# Nanobody mutations against a thioesterase domain-containing protein

The target is a thioesterase domain-containing protein from Pseudomonadota.

Target sequence: MKADERHLNPLGGVHGGFAATVLDSVTGCAVHSMLEAGVGYGTIDLNIKMCRPIPQNVELLATGNVINLSKNLGISEGKIVDENGKIYAYASATCMIIRK

Starting nanobody, numbered sequentially along the chain: EVQLLESGGGLVQAGDSLRLSCAASGRTSSIFMMGWFRQAPGKEREFVAAIIWSVGTTYYADSVKGRFTISRDNAKNTVYLQMNSLKPEDTAIYYCAALIASPVMRLKPLTTFDYWGQGTQVTVSS

Predicted structure:
């Protein structure tokens, strides 16, 4: 990015806080995607490992995958990768399943 | 199926303030992030501000930092852009945008957001 775009653009500026927010979303959404309509979730634990400095101006992909789903708990993991599959960040999440 | 409706645009003088609103409707429970973009005549659409829906973390373009404030009202499914100390350079069509939470998220400017409003005109005269 050009000098004028180095600050706080969430899509072009990447820092640990944004990566954590993205990983929280994809891991929670992975669990949520396995649940029936109207069933909610809440993340109760999120553990993040920053594997490499996150580059600016590179298209990255954040993915979440369910590891285990039980009645009341969903376990998922997430990662941020580039087009070659190089891992920049990894997370594991525990989600509480909320049934009405 | 998220619909976005901007309001609050208009004609103002340099130095004035203006507040934009964007009401989201439809399947709003899946929104991860909302933001504002703008497009001046003859220019490409550019990022202005964004807010993470659940936690309220905000991001701003340099050109507006310190003058504009993004905020949200989750109960009303509405995001706001308070624009202070307006300049003629702020003249543009302002677009509201929403990114839906997904197990797969592409992190690329301008192509990340899933839904867009029709825009509201802001004109700042000198």
């Amino acid at each position: 990015m050009k000098a004028d775009e180095r600050h706080l653009n969430p899509l072009g500026g990447v820092h640990g806080g944004f990566a954590a927010t993205v990983l929280d979303s994809v891991t929670g959404c992975a669990v949520h995607s396995m649940l029936e309509a109207g069933v909610g979730y809440g993340t109760i634990d999120l553990n993040i490992k920053m594997c490499r400095p996150i580059p600016q101006n590179v298209e990255l992909l954040a993915t979440g995958n369910v590891i285990n789903l039980s009645k009341n708990l969903g376990i998922s993991e997430g990662k941020i990768v580039d087009e070659n599959g190089k891992i920049y960040a990894y997370a594991s999440a525990t989600c509480m399943i909320i049934r009405k | 199926e998220v619909q976005l409706l901007e309001s609050g645009g208009g004609l103002v003088q340099a130095g004035d303030s203006l507040r934009l609103s964007c009401a989201a409707s439809g399947r709003t429970s899946s929104i991860f992030m909302m933001g504002w973009f703008r497009q001046a005549p003859g220019k490409e659409r550019e990022f202005v501000a964004a807010i993470i829906w659940s936690v309220g973390t905000t991001y701003y373009a340099d050109s507006v930092k310190g003058r504009f404030t993004i905020s949200r009202d989750n109960a009303k499914n509405t995001v706001y852009l308070q624009m202070n100390s307006l300049k003629p350079e702020d003249t543009a069509i302002y677009y509201c945008a929403a990114l839906i939470a997904s197990p797969v998220m592409r992190l690329k400017p301008l192509t990340t957001f899933d839904y867009w409003g029709q825009g509201t005109q802001v004109t700042v005269s000198s």

All structures and effects described here are computational predictions for the binding interface, not measurements.

## Trial 1

Y59L/A101Y/P103F/V104Y comes out far behind the starting sequence in the prediction, with no reliable binding arrangement. In the parent, CDR2's Tyr59 rests on target Pro10 and Phe18. In CDR3, Ala101 grazes a target helix, Pro103 fits against its Cys29 and Ala30, and Val104 lies on strand residues Leu61 and Thr63. Three new aromatic rings may overcrowd this close-fitting loop.

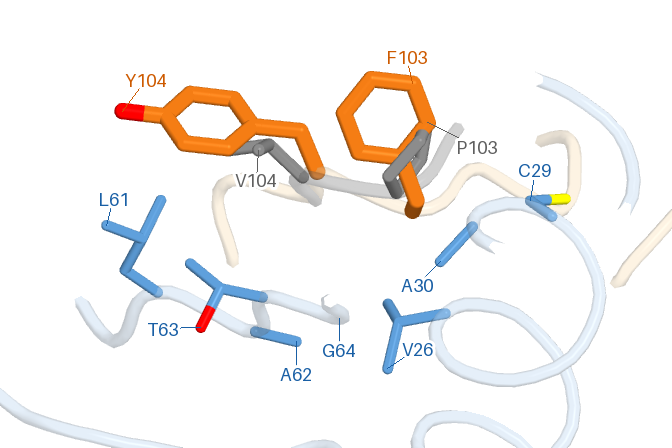
P103F/V104Y near target Cys29, Ala30, Leu61 and Thr63, with old side chains gray, new ones orange and target residues blue. In every panel, a dashed line is a polar contact in that particular model; the text counts only contacts that most of the models share.

## Trial 2

I52L/K108R finishes level with the parent sequence and is not kept. In CDR2, Leu52 retains isoleucine's contact with target Thr21 and also reaches Phe18. In CDR3, Arg108 lies against target Glu59 as lysine did, adding a salt bridge. The extra contacts bring no evident net gain.

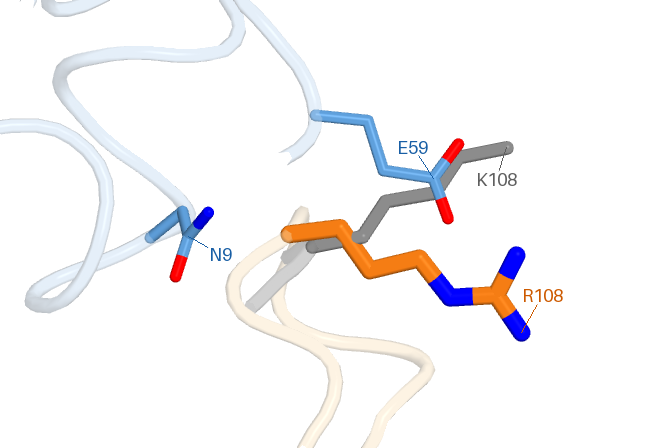
K108R with target Asn9 and Glu59.

## Trial 3

The prediction puts Y59W/P103A/P109V/F113L behind. Trp59 trades target Pro10 and Phe18 for His15, and binder Ile52 loses target Thr21, so a disturbed CDR2 may be responsible. Ala103 preserves proline's packing and its backbone hydrogen bond to target Gly64. Further along CDR3, Val109 picks up target Asn9, while position 113 stays out of contact.

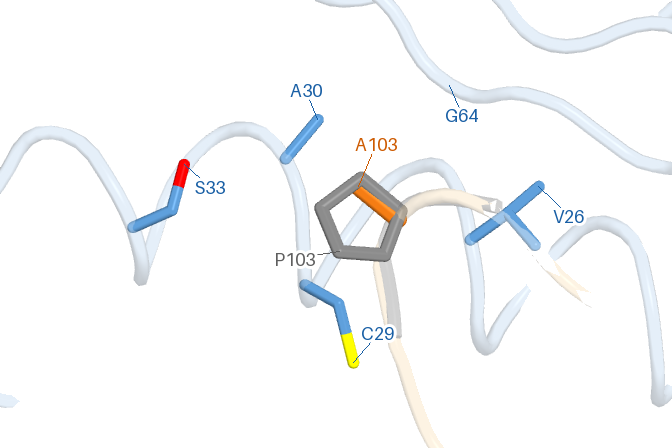
P103A beside target Cys29, Ala30 and Gly64.

## Trial 4

Y59S/L107G falls far behind, and the complex cannot be modelled with confidence. The parent's Leu107, in CDR3, packs against target Val22 and Leu60 while pairing with the Leu60 backbone. Glycine removes that hydrophobic side chain and probably loosens the loop, while serine gives up the Tyr59 ring.

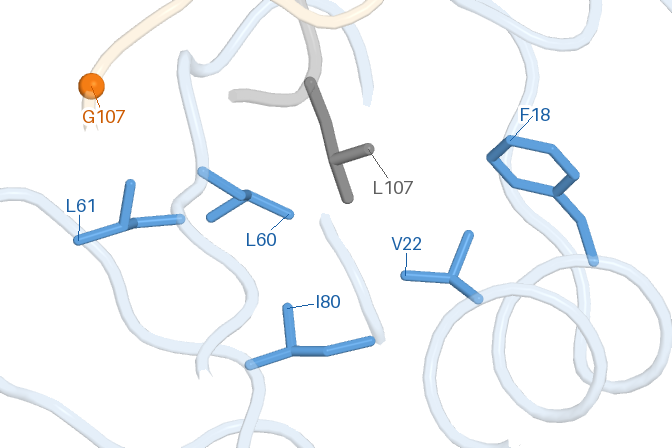
L107G laid onto the parent's pose, near target Phe18, Val22 and Leu60.

## Trial 5

With S102Y/P103R, the design lands far behind and has no dependable pose. The binder's Ser102 only brushes target Val26 and Cys29, next to where Pro103 nestles. Tyrosine and a long, charged arginine are plausibly too much for this largely nonpolar stretch of helix.

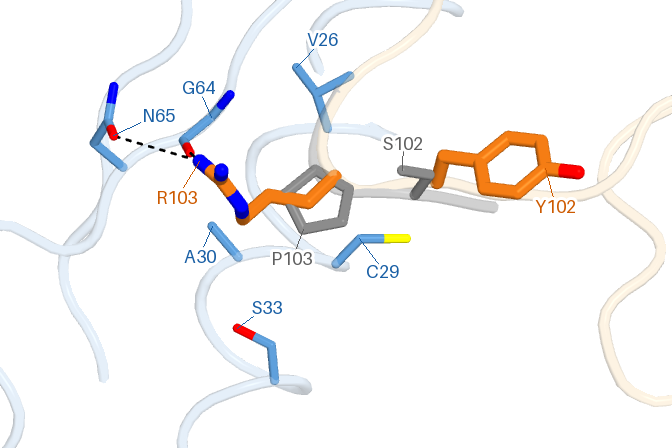
S102Y/P103R near target Val26, Cys29 and Ala30.

## Trial 6

V104T/P109S/T112S/F113Y comes out behind. Thr104 keeps target Leu61 but loses Thr63, suggesting that a hydroxyl serves less well than valine's methyl on this strand. Ser109 and Tyr113 gain only glancing contacts with target Asn9 and Pro10, respectively, and position 112 still makes no steady contact.

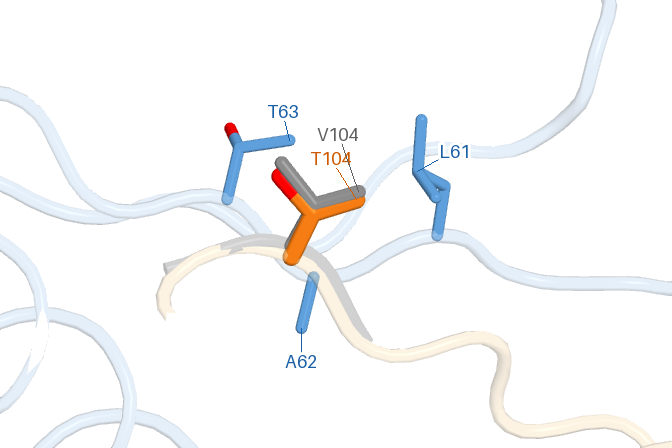
V104T beside target Leu61, Ala62 and Thr63.

## Trial 7

I52Q/K108H/P109Y/T112V trails the parent sequence by a wide margin, without a credible docking. Gln52 puts a polar group where isoleucine meets target Thr21, and His108 is shorter and less often charged than the lysine beside target Glu59. Either could matter, as could reshaping CDR3 at positions 109 and 112, which had no steady contacts.

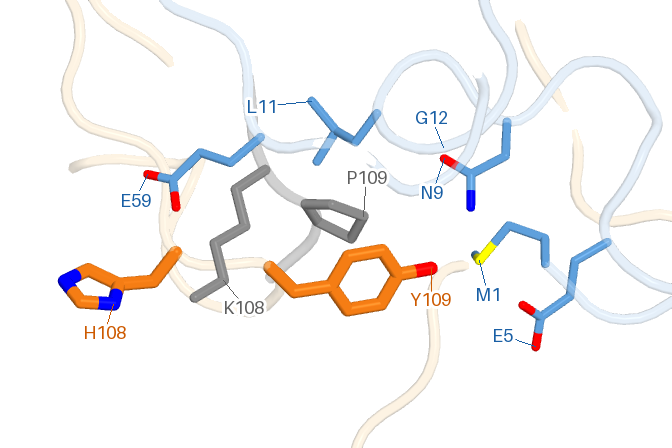
K108H/P109Y laid onto the parent's pose, near target Asn9, Leu11 and Glu59.

## Trial 8

L107F/F113A neither gains nor loses appreciably, so the parent stays. Phe107 maintains leucine's contacts with target Val22 and Leu60, backbone bond included, and extends to Phe18; Ala113 remains out of contact. The pose shifts, bringing binder Arg106 against target Glu59 and taking framework Phe47 off target Pro10. The site around position 107 appears to accept a larger hydrophobe.

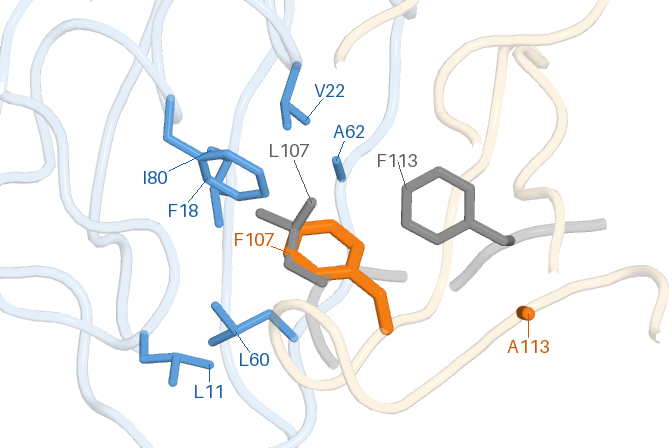
L107F/F113A with target Phe18, Val22 and Leu60.

## Trial 9

L99R/A101P/L107I/T112Y ends far behind in the prediction, its placement uncertain. Ile107 stays hydrophobic but branches nearer the backbone than leucine, which may alter the fit against target Val22 and Leu60. Pro101 constrains CDR3 where alanine skimmed target Ser25 and Cys29, and positions 99 and 112 had no steady contacts. No single cause can be isolated.

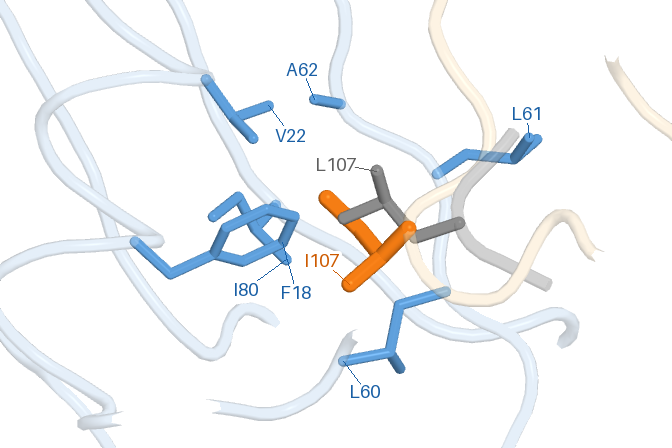
L107I near target Phe18, Val22 and Leu60.

## Trial 10

P103A/L107P also drops far behind and yields no trustworthy complex. Ala103 held its contacts in trial 3, so suspicion falls on Pro107. Proline lacks the amide hydrogen used in strand pairing, which would likely disrupt the backbone link to target Leu60, and it cannot match leucine's reach toward Val22.

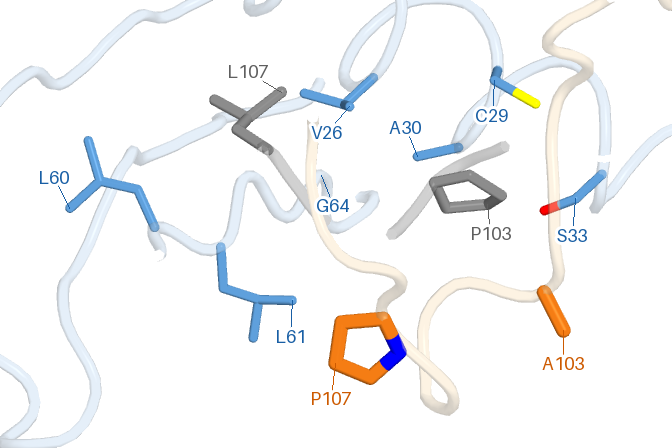
P103A/L107P laid onto the parent's pose, near target Cys29, Ala30 and Leu60.

## Trial 11

V55N/Y59E/K108R/T112S comes out ahead and becomes the parent sequence. Arg108 still lies on target Glu59 but now also contacts Val58 and hydrogen-bonds to its backbone. In CDR2, Asn55 begins to touch target Thr21, while the binder's new Glu59 keeps Pro10 and gives up Phe18. Ser112 makes no steady contact. Arginine's grip on the target loop may help, though K108R brought no net gain alongside I52L.

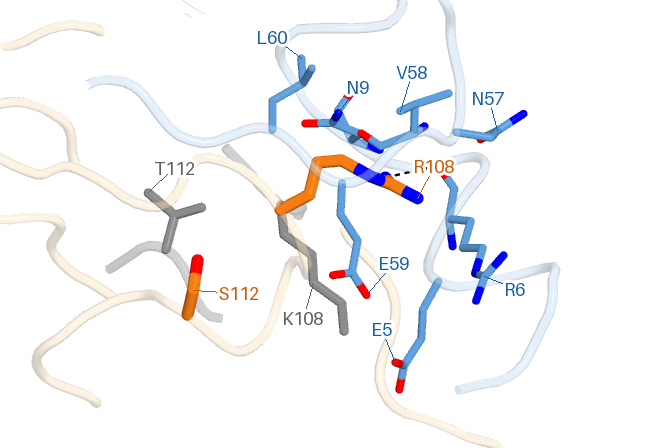
K108R/T112S with target Asn57, Val58 and Glu59.

## Trial 12

I52L/T57I/P109S/L110P moves ahead again and is carried forward. Where CDR2's Thr57 had no steady contact, isoleucine packs on target His7, Gly17 and Phe18, a plausible hydrophobic gain. Leu52 covers target Phe18 and Thr21, as Ile52 did in this parent. Ser109 meets target Glu59, which Pro110 just brushes, giving up leucine's contact with Leu8.

The pose shifts as well. Framework Asp62 and Lys65 hydrogen-bond to target Asn57 and Gln56, respectively, the binder's Phe47 and Glu59 leave target Pro10, and Arg106 replaces Val104 against target Leu61.

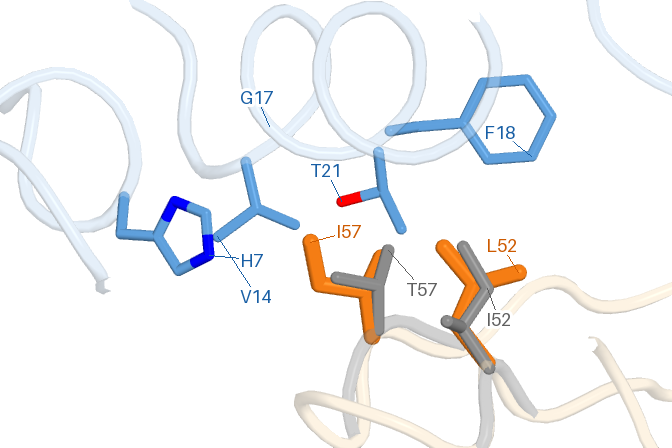
I52L/T57I near target His7, Gly17, Phe18 and Thr21, with the old binder laid onto the new pose.

## Trial 13

I57L/R108T slips behind the parent sequence. Leu57 keeps target Gly17 but loses His7 and Phe18. Arg108 had bonded to the backbone of target Pro55 and Val58 and packed on Leu60; threonine, apparently too short, merely skims Val58 and Glu59. The binder shifts, losing both framework hydrogen bonds and the contact between its own Glu59 and target Phe18.

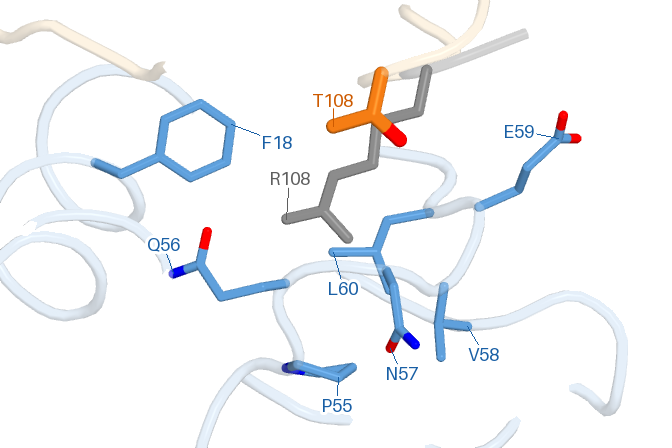
R108T with target Pro55, Val58, Glu59 and Leu60.

## Trial 14

The prediction places L99M/F113Y ahead, making it the new parent sequence. Neither CDR3 position contacts the target steadily before or after, so any effect is presumably indirect. Binder Leu107 gains target Ala62 and a backbone hydrogen bond to Glu59, and Arg108 adds a bond to the target's Gln56 backbone. Binder Lys65 loses its bond to Gln56, and Ser109 no longer packs on target Glu59.

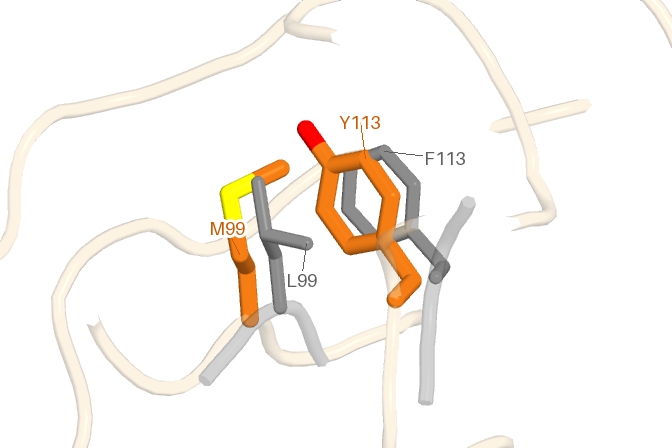
L99M/F113Y, with no target residue close enough to be drawn.

## Trial 15

F32T/M33I/V104L/R106I comes out far behind, with no convincing bound position. Threonine removes the CDR1 ring that covers target Thr21, Val22 and Ser25, a likely cost, while Met33 had only grazed Phe18. Leu104 and Ile106 also reshape the side chains resting on target Thr63 and Leu61, so the blame cannot be assigned.

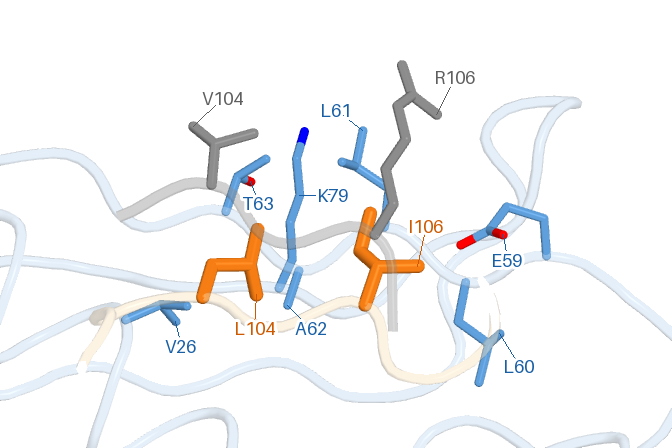
V104L/R106I laid onto the parent's pose, near target Leu61 and Thr63.

## Trial 16

I57W/P103I/L107K/S109L finishes far behind and cannot be confidently placed. Lys107 would bring a charge among target Phe18, Val22, Leu60 and Ala62. Trp57 and Ile103 add bulk against the target helix, near Gly17 and Cys29 respectively, and Leu109 replaces a serine whose backbone bonds to target Glu59. Any of these could contribute.

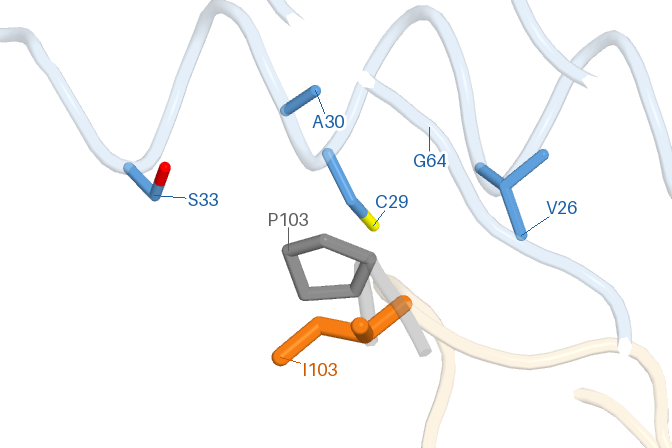
P103I laid onto the parent's pose, near target Val26, Cys29 and Ala30.

## The resulting design

The best design is that of trial 14, which accumulates the mutations of trials 11, 12 and 14. It comes out far ahead of the start in the prediction, with a confidently modelled interface.

Final sequence: EVQLLESGGGLVQAGDSLRLSCAASGRTSSIFMMGWFRQAPGKEREFVAAILWSNGITEYADSVKGRFTISRDNAKNTVYLQMNSLKPEDTAIYYCAAMIASPVMRLRSPTSYDYWGQGTQVTVSS

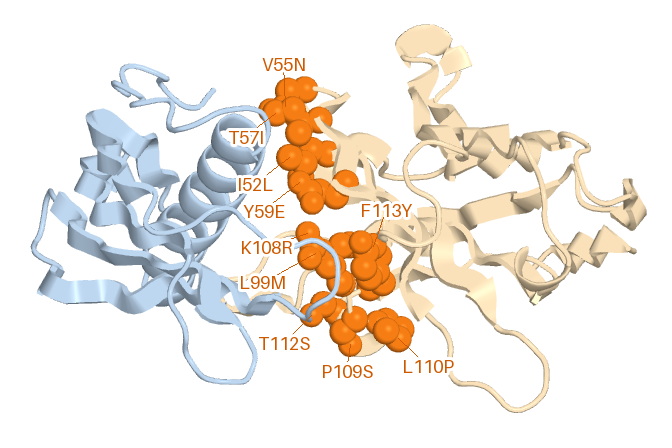
The final complex, with the target pale blue, the binder pale orange and side chains that differ from the start as orange spheres.

## What the target wants

The predictions favor a CDR3 that runs along the target strand, with the backbones of binder Pro103, Met105 and Leu107 bonded to target Gly64, Ala62 and Leu60. They prefer a compact residue at 103, valine at 104 and a substantial hydrophobe at 107, either leucine or phenylalanine. Arginine at 108 suits the exposed backbone of target Pro55, Gln56 and Val58, with framework Asp62 bonding to target Asn57 nearby.

Against the target helix, the favored binder offers an aromatic Phe32 and aliphatic side chains at 52 and 57 around target Gly17 to Ser25, plus Asn55 to hydrogen-bond with Thr21.

The changes to avoid are bulk at binder positions 101 to 103, glycine, proline or charge at 107, and small or polar replacements at 32, 52 and 104. Every trial combined mutations, so these remain inferences about individual positions.